**Predicted effects of interface substitutions in a minibinder against the flagellar assembly factor FliW**

The surface of FliW covered by this binder combines a greasy groove, lined with aromatic and aliphatic side chains, with exposed strand edges and loops that carry several acidic residues. The target is the flagellar assembly factor FliW from Tumebacillus, and the binder is an 80-residue minibinder of four helices and two strands. All structures here are computed, and whether a substitution helps, harms or leaves binding unchanged is likewise a computational judgement, not a measurement.

Target sequence: MEITSVLFGKLEIEEHAILQFPEGLFGLEEVREYVIFKQDDSLPFAYLQAKEEPGVCLLLADPFVFHPAYEFELSAQDLQALGDPEPMNVQLWVTVTTTEEMEHSTMNLLAPIVVNADKSLARQVVLHNTGYQSRTPLFPRKGEA

Starting binder sequence: GKMIFRRPRLPEKIQRFLIELFREFFTMNFADFLQNPKEKILEFIDENAEEFGLTEEEKEEVKEFIDSFSDNPNFYVDFV

Predicted structure:
Amino acid sequence: MEITSVLFGKLEIEEHAILQFPEGLFGLEEVREYVIFKQDDSLPFAYLQAKEEPGVCLLLADPFVFHPAYEFELSAQDLQALGDPEPMNVQLWVTVTTTEEMEHSTMNLLAPIVVNADKSLARQVVLHNTGYQSRTPLFPRKGEA
Amino acid sequence: GKMIFRRPRLPEKIQRFLIELFREFFTMNFADFLQNPKEKILEFIDENAEEFGLTEEEKEEVKEFIDSFSDNPNFYVDFV
């Protein structure tokens, strides 16, 4: 199938690649169908493109590359809401907020996006009581050890 | 059971090199970046590893870590 992105133009997407976000994303609760695609497998980034909203495209990052101490658990309730995934079918991303100064971009460690690839189902989950922040710098400032 | 998300930590020197590598590519013009990302990543490693103080072994560890993005989940999940 073909979808349209303001950023990438026309994209050919397999129908089974469409992810359902039953509750949407925080701040975008009404947009519930997305595709995740990577520009290159060598990079710890991906894009989250809304199926029916060409102007809705979010940058995703692998949080474990940029914050290697990142660690959390999902409750049984969160897992049930994701269709009780097998570990091998789970993917994890965080949203990145870019600025004009790209090196000052932030990632949302507080609310990762968890994907059950087997069921094409995804949720943005809040990590209560962990101390993670929604605007964590993606990169440490140069010269910080 | 619970599902725990974590990844084993890389040696600090390798972690710092990876951050500088991805900082370099994240701040470039994205269109220029997309033309040959893998080749440009390998060039950066070859051109900058010695100045950064990486040994040949550490240079190979960086390359292996980059290759892992294509074949593995981007995280470790333990079922406890």
């Amino acid at each position: 199938m073909e979808i349209t992105s303001v950023l990438f133009g026309k994209l050919e997407i397999e129908e089974h690649a469409i992810l359902q976000f039953p509750e949407g994303l925080f701040g975008l609760e009404e947009v519930r169908e997305y595709v995740i695609f990577k520009q290159d497998d060598s990079l710890p980034f991906a894009y989250l493109q809304a199926k029916e909203e060409p102007g809705v495209c979010l940058l995703l990052a692998d949080p474990f590359v940029f914050h290697p101490a990142y660690e959390f658990e999902l409750s049984a309730q969160d897992l049930q809401a994701l269709g009780d995934p097998e570990p091998m079918n789970v993917q994890l991303w965080v949203t990145v907020t870019t600025t004009e100064e790209m090196e000052h971009s932030t990632m949302n460690l507080l609310a990762p996006i968890v994907v059950n690839a087997d069921k094409s189902l995804a949720r943005q989950v809040v990590l209560h009581n962990t101390g993670y922040q929604s605007r964590t710098p993606l990169f440490p400032r140069k010269g910080e050890a | 059971g619970k599902m725990i998300f974590r990844r084993p930590r890389l040696p600090e020197k390798i972690q710092r090199f990876l951050i500088e590598l991805f900082r370099e590519f994240f701040t470039m013009n994205f269109a220029d970046f997309l033309q040959n990302p893998k080749e440009k990543i390998l060039e950066f490693i070859d051109e900058n590893a010695e100045e950064f103080g990486l040994t040949e072994e550490e240079k190979e560890e960086v390359k292996e870590f980059i290759d892992s993005f294509s074949d593995n989940p981007n995280f470790y999940v333990d079922f406890v």

In the starting model, binder strand 1 pairs with the target strand holding Glu71 to Leu74: Met3 and Phe5 make backbone hydrogen bonds to target Leu74 and Phe72, while Lys2 and Arg6 form salt bridges with Glu73 and Glu71. Helix 1 lays Phe22 and Phe26 into the groove, with Arg23 at its rim. Helices 3 and 4 cover the loop from target Gln39 to Pro44, chiefly through Pro37 and Phe69. This design is the first baseline, and each mutant is compared with the baseline of the moment.

The first mutant combines Glu20→Leu in helix 1 with Asn74→Asp in the loop after helix 4. Its interaction with the target is predicted to be weakened, and the baseline stands. Residue 20 has no steady target contact before or after. Asn74 only grazes target Asp62, Leu92 and Trp93; Asp74 instead forms a salt bridge with target Lys38, while binder Phe5 loses Leu92. A negative charge placed near Asp62 may cost more than the new salt bridge returns.

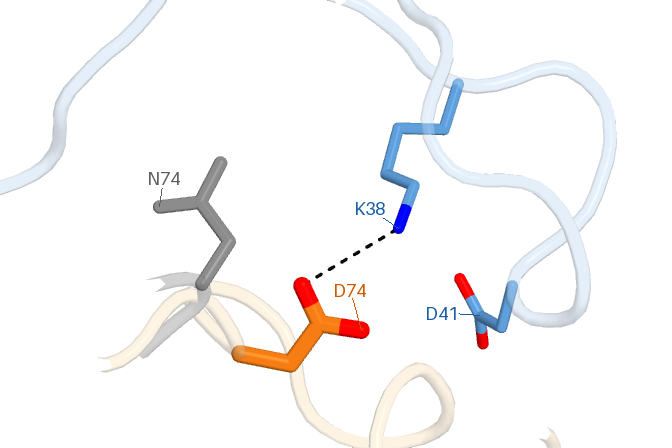
Asn74→Asp on the binder (old side chain gray, new one orange), with target residues Lys38 and Asp41 in blue. Each close-up shows one of several predicted models, with close polar atoms joined by dashes; some don't hold up in repeat predictions, and the text doesn't count them.

The next mutant carries Pro37→Gly and Glu43→Lys in helix 3, and Asn74→Gly. Its predicted affinity for the target is lower than the baseline's, so none of the three is kept. Gly37 gives up packing on target Asp40 for a backbone hydrogen bond to it, residue 43 touches nothing in either form, and Gly74 only brushes Val90. Phe30, Phe33 and Leu34 gain contacts with Met102, Phe45 and Tyr47, so the contacts alone do not explain the loss. Added backbone flexibility from two glycines is one possible cost.

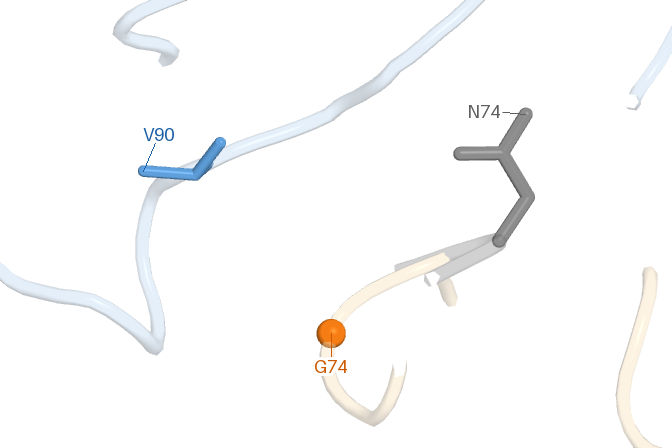
Asn74→Gly on the binder, with target residue Val90.

Arg23→Trp, Leu34→Ile and Phe69→Met are then tested together. The interface is predicted to be about as stable as before, and the baseline is retained. Trp23 keeps Phe139 and Lys142 and adds Met102 and Glu103, but loses the side-chain hydrogen bond to the backbone of Pro140. Ile34 loses a faint touch on Gln39. Met69 still packs on Ser42, Leu43 and Pro44, though no longer on Val65. The broad new surface of Trp plausibly offsets the lost hydrogen bond.

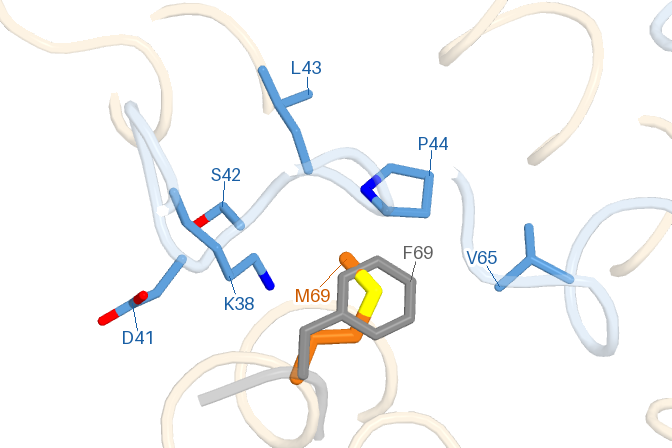
Phe69→Met on the binder, with target residues Lys38, Asp41, Ser42, Leu43, Pro44 and Val65.

The mutant with Arg7→Lys, in the loop after strand 1, and Thr27→Tyr, in helix 1, is predicted to be an affinity-reducing change, and the baseline stays in place. Lys7 still packs on target Phe64 but loses the salt bridge that Arg7 makes with Asp62. Tyr27 keeps Met102 and loses Glu103, and Phe5 again loses Leu92. Tyr is much larger than Thr yet touches less of the target, which suggests that it is poorly accommodated there.

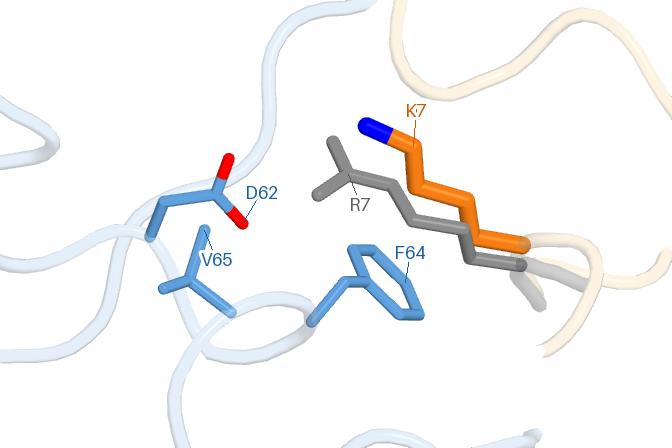
Arg7→Lys on the binder, with target residues Asp62, Phe64 and Val65.

Built from the same baseline, the mutant with Arg23→Phe and Pro37→Glu is predicted to be a far weaker binder, and neither substitution is carried forward. In the baseline, Arg23 packs on target Phe139 and Lys142 and hydrogen-bonds the backbone of Pro140, while Pro37 packs on Asp40. The model of the mutant is too uncertain for its new contacts to be read. Glu37 would bring a negative charge towards Asp40, a likely source of repulsion, but the two substitutions cannot be separated.

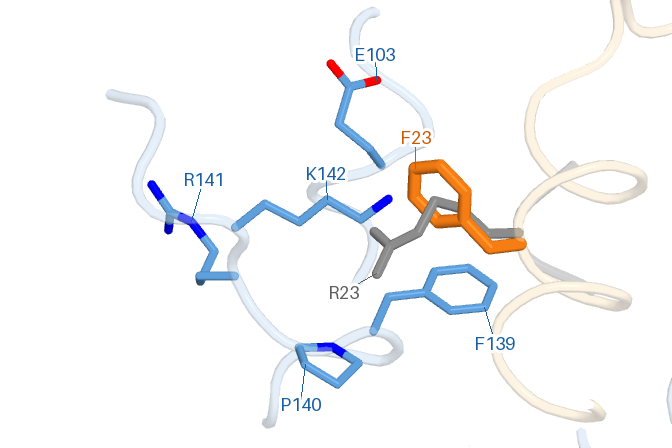
Arg23→Phe on the binder, with target residues Glu103, Phe139, Pro140, Arg141 and Lys142.

In the mutant with Ile4→Arg in strand 1, Ser70→Lys at the end of helix 4 and Pro73→Arg in the following loop, the interaction with the target is predicted to be strengthened. All three substitutions enter the new baseline. Ile4 packs only on target Glu71; Arg4 packs on Glu71 and Glu73 and takes up a salt bridge with Glu71, while Arg6 loses its own. Lys70 turns a slight touch on Asp41 into packing, and Arg73 merely grazes Met88. Positive charge near these acidic residues plausibly helps, although no single substitution is isolated.

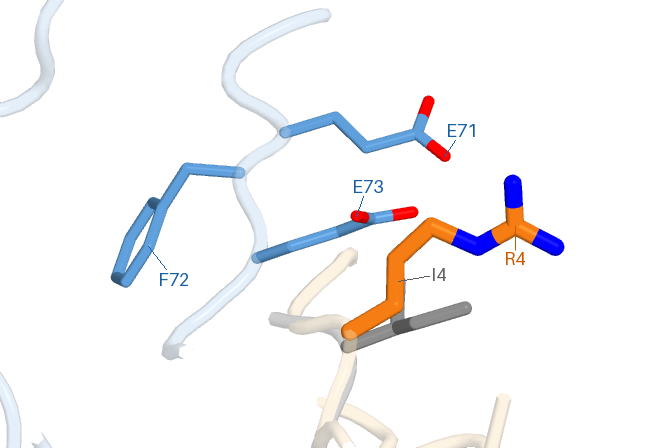
Ile4→Arg on the binder, with target residues Glu71, Phe72 and Glu73.

Met3→Leu, Lys38→Leu and Asn48→Lys make up the next mutant. Its predicted affinity is far lower than that of the new baseline, which remains. Leu3 keeps the backbone pairing with target Leu74 and its packing on Leu79 but loses Pro87. Leu38 loses Ser42, and residue 48 contacts nothing in either form. Elsewhere, Ile41 loses Ser42 and Phe79 loses Pro87, while Arg7 gains Pro68 and Phe22 gains Leu43. These modest shifts do not account for so large a drop.

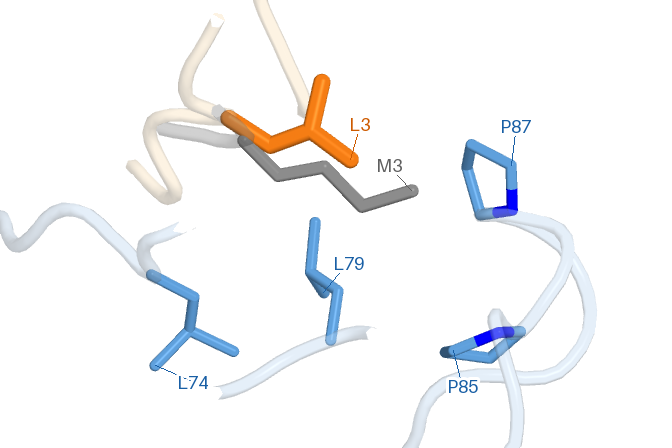
Met3→Leu on the binder, with target residues Leu74, Leu79, Pro85 and Pro87.

With Leu34→Met in helix 2 and Asn74→Ser, the interface is predicted to be more stable than the baseline's, and both substitutions are adopted. Met34 keeps the packing on target Gln39 and adds Leu43. Ser74 preserves the hydrogen bond that Asn74 now makes to Asp62. Arg7 gains Pro68, while Lys38 loses Ser42 and Phe75 loses Val90. The longer, flexible side chain of Met may be what reaches Leu43.

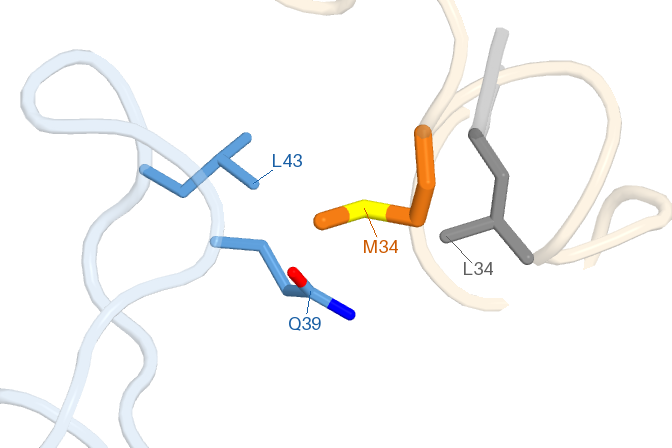
Leu34→Met on the binder, with target residues Gln39 and Leu43.

For the binder in complex with the target, Met3→Leu and Arg7→Ala together are a predicted affinity-enhancing change, and the baseline now includes both. Leu3 keeps every contact of Met3: the backbone pairing with target Leu74 and the packing on Leu79 and Pro87. Ala7 still packs on Phe64 and Pro68 but gives up Arg7's hydrogen bond to the backbone of Phe64. Gln15 also loses a hydrogen bond to the backbone of Val65, and Ile19 loses Phe66. The contacts therefore do not explain the gain; a small nonpolar residue may simply suit the nonpolar surface at Phe64 and Pro68.

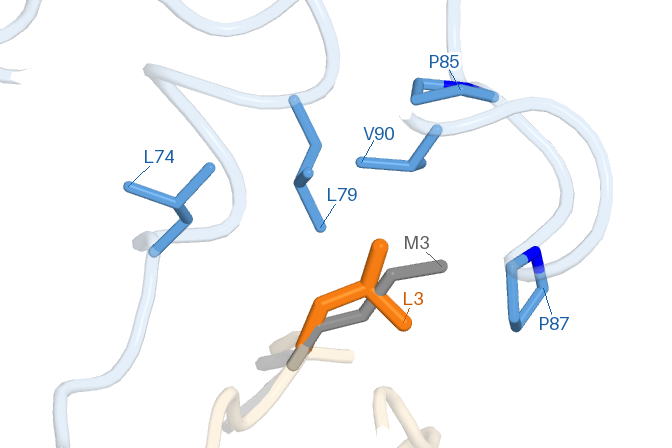
Met3→Leu on the binder, with target residues Leu74, Leu79, Pro85, Pro87 and Val90.

A mutant with Lys38→Leu and Phe69→Leu is built from this baseline, and it is predicted to be the weaker binder, so the baseline is unchanged. Residue 38 grazes target Asp40 and Ser42 in both forms. Leu69 keeps the backbone hydrogen bond to target Lys38 but packs only on Pro44, losing Ser42, Leu43 and Val65. Leu is smaller than Phe and probably fills this site less well.

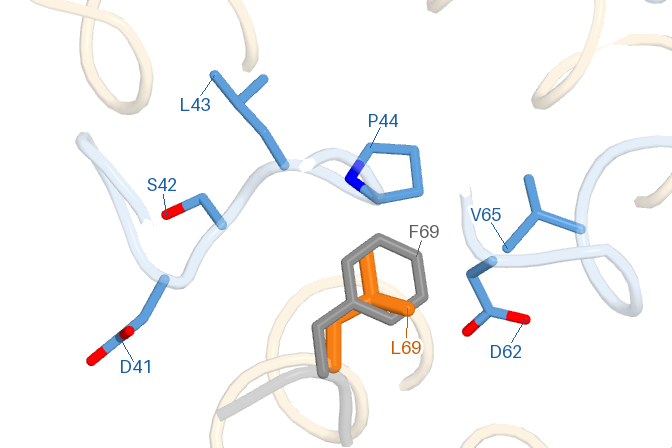
Phe69→Leu on the binder, with target residues Asp41, Ser42, Leu43, Pro44, Asp62 and Val65.

Lys2→Arg, Glu43→Ile and Asp78→Glu come next, and the interaction with the target is predicted to be preserved; the baseline is not replaced. Arg2 keeps the salt bridge with target Glu73 and adds packing on Ser75. Residue 43 remains without contact, and Glu78 only skims Pro87. Lys and Arg carry the same charge, which fits the unchanged outcome.

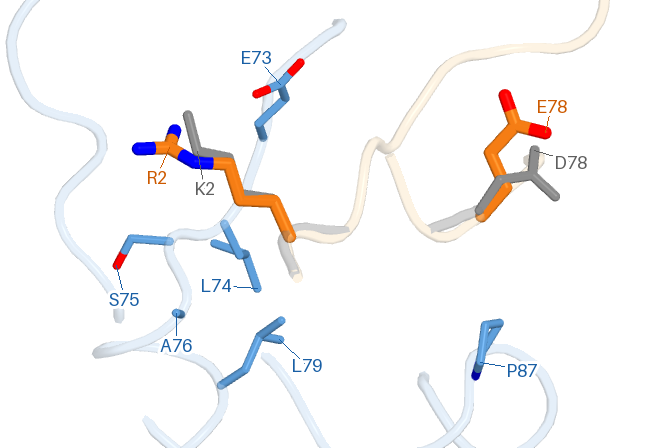
Lys2→Arg and Asp78→Glu on the binder, with target residues Glu73, Leu74, Ser75, Ala76, Leu79 and Pro87.

In the mutant pairing Pro37→Gly with Phe69→Leu, predicted affinity is lower than the baseline's, and neither substitution is accepted. Gly37 exchanges packing on target Asp40 and Leu43 for a backbone hydrogen bond to Asp40. Leu69 retains Ser42 and Pro44 but loses Leu43, Val65 and the backbone hydrogen bond to target Lys38. Phe33 gains Leu43, while Phe25 loses it. Reduced side-chain bulk at both positions is a plausible cause.

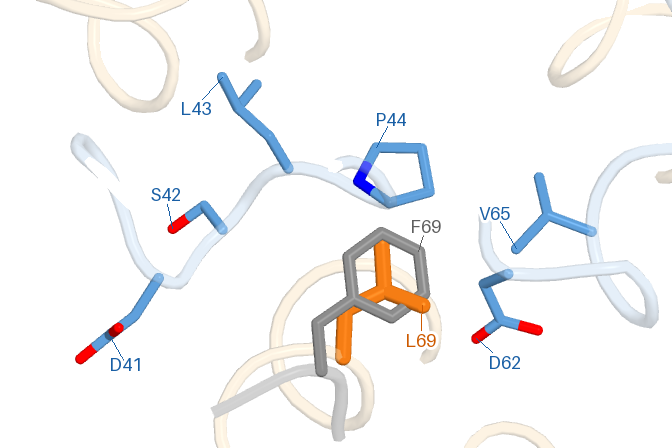
Phe69→Leu on the binder, here alongside Pro37→Gly, with target residues Asp41, Ser42, Leu43, Pro44, Asp62 and Val65.

The interface with Lys2→Arg and Lys38→Leu is predicted to be about as stable as before, and the baseline holds. Arg2 again keeps the salt bridge with target Glu73, now also packing on Leu74 and Ser75. Leu38 packs on Ser42, which Lys38 merely grazes. The charge of Lys38 has no acidic partner in a salt bridge, so losing it probably costs little.

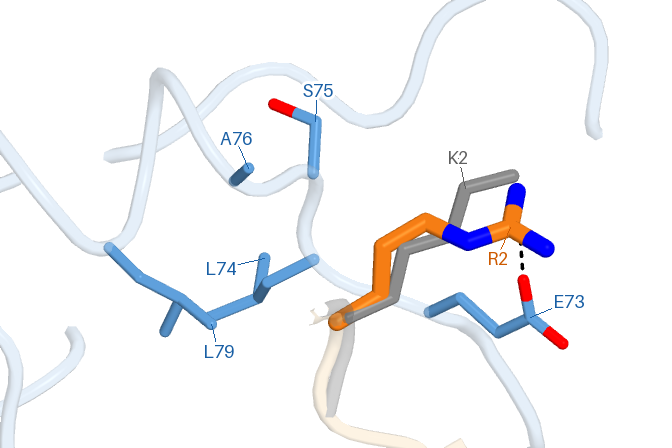
Lys2→Arg on the binder, with target residues Glu73, Leu74, Ser75, Ala76 and Leu79.

Gly1→Ala and Arg4→Leu together are a predicted affinity-neutral change, and the baseline is kept. Residue 1 touches target Ser75, Ala76 and Leu79 only lightly in both forms. Leu4 loses the salt bridge with Glu71 but packs on both Glu71 and Glu73. This suggests that the charge at position 4 is useful at most modestly.

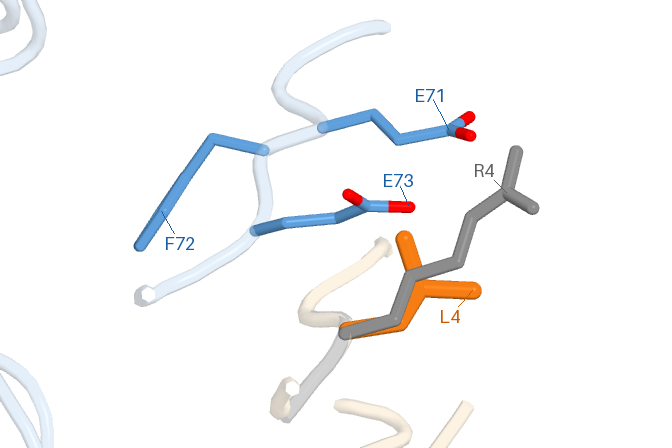
Arg4→Leu on the binder, with target residues Glu71, Phe72 and Glu73.

The mutant with Phe26→Leu and Phe69→Leu is predicted to be a far weaker binder than the baseline, which stands. Phe26 packs on target Phe45, Leu59, Met102, Ser105, Leu138 and Phe139; Leu26 keeps only Phe45 and Phe139. Leu69 is again left with Pro44 alone, and Arg23 loses a salt bridge with Glu103. Two smaller side chains probably leave the groove and the loop site underfilled.

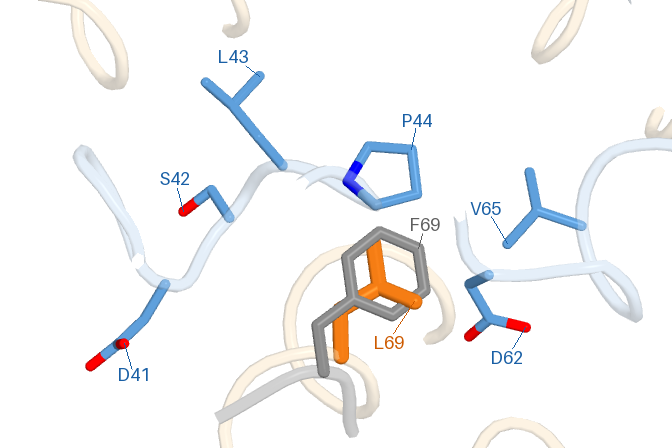
Phe69→Leu on the binder, here alongside Phe26→Leu, with target residues Asp41, Ser42, Leu43, Pro44, Asp62 and Val65.

With Ala7→Tyr, Phe26→Tyr and Lys70→Gln, the interaction with the target is predicted to be greatly weakened, and the baseline keeps its original residues. Tyr7 packs on target Phe64 and Pro68, as Ala7 does, and Gln70 still packs on Asp41. Tyr26 gains a hydrogen bond to Ser105 but loses Leu59. Placing a polar hydroxyl in a largely nonpolar groove may carry a cost, though the three substitutions are not separated.

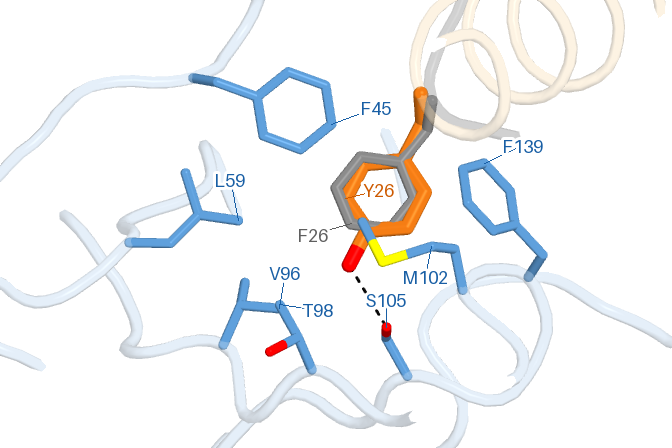
Phe26→Tyr on the binder, with target residues Phe45, Leu59, Val96, Thr98, Met102, Ser105 and Phe139.

The best design overall is therefore the baseline set by Met3→Leu and Arg7→Ala, which also carries Ile4→Arg, Leu34→Met, Ser70→Lys, Pro73→Arg and Asn74→Ser. It is predicted to bind far better than the starting design.

Final binder sequence: GKLRFRAPRLPEKIQRFLIELFREFFTMNFADFMQNPKEKILEFIDENAEEFGLTEEEKEEVKEFIDSFKDNRSFYVDFV

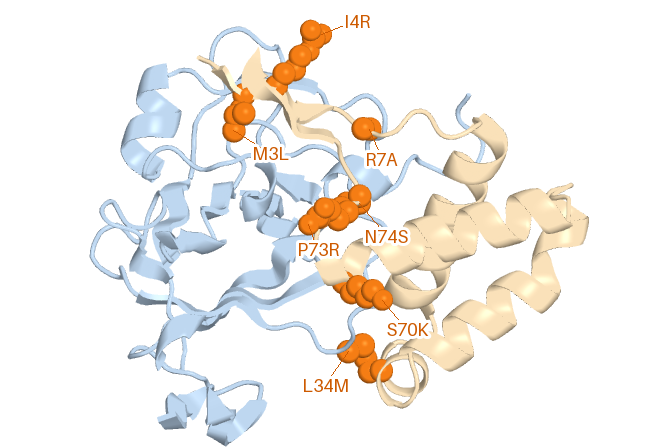
The whole final complex, with the target in pale blue, the binder in pale orange, and the side chains that differ from the start as orange spheres.

The predictions favor a binder that fills the nonpolar sites of FliW with large side chains. Phe26 lies at the center of the groove formed by target Phe45, Leu59, Met102, Leu138 and Phe139, and both mutants that replace it, with Leu or Tyr, fall far behind. Phe69 covers Ser42, Leu43, Pro44 and Val65; Leu there accompanies a loss every time, whereas Met appears in a neutral mutant. Pro37 is also best kept, since Gly and Glu occur only in weaker mutants. Each of these substitutions was tested in company, so the blame stays provisional.

Strand 1 needs its backbone pairing with target Leu74 and Phe72, and a positive residue at position 2 to meet Glu73, where Lys and Arg serve equally. Position 4 accepts Arg or Leu. Position 3 accepts Leu in the best design, despite its presence in one much weaker mutant. At position 7, small Ala is favored, while Lys and Tyr appear in weaker mutants. Position 34 suits Met, and position 74 suits Ser, which hydrogen-bonds Asp62; Asp and Gly there accompany losses. At position 23, Arg can apparently give way to Trp, but Phe occurs in a much weaker mutant. The things to avoid are shrinking the buried aromatics, adding polar groups to the groove, and placing negative charge near target Asp40 or Asp62.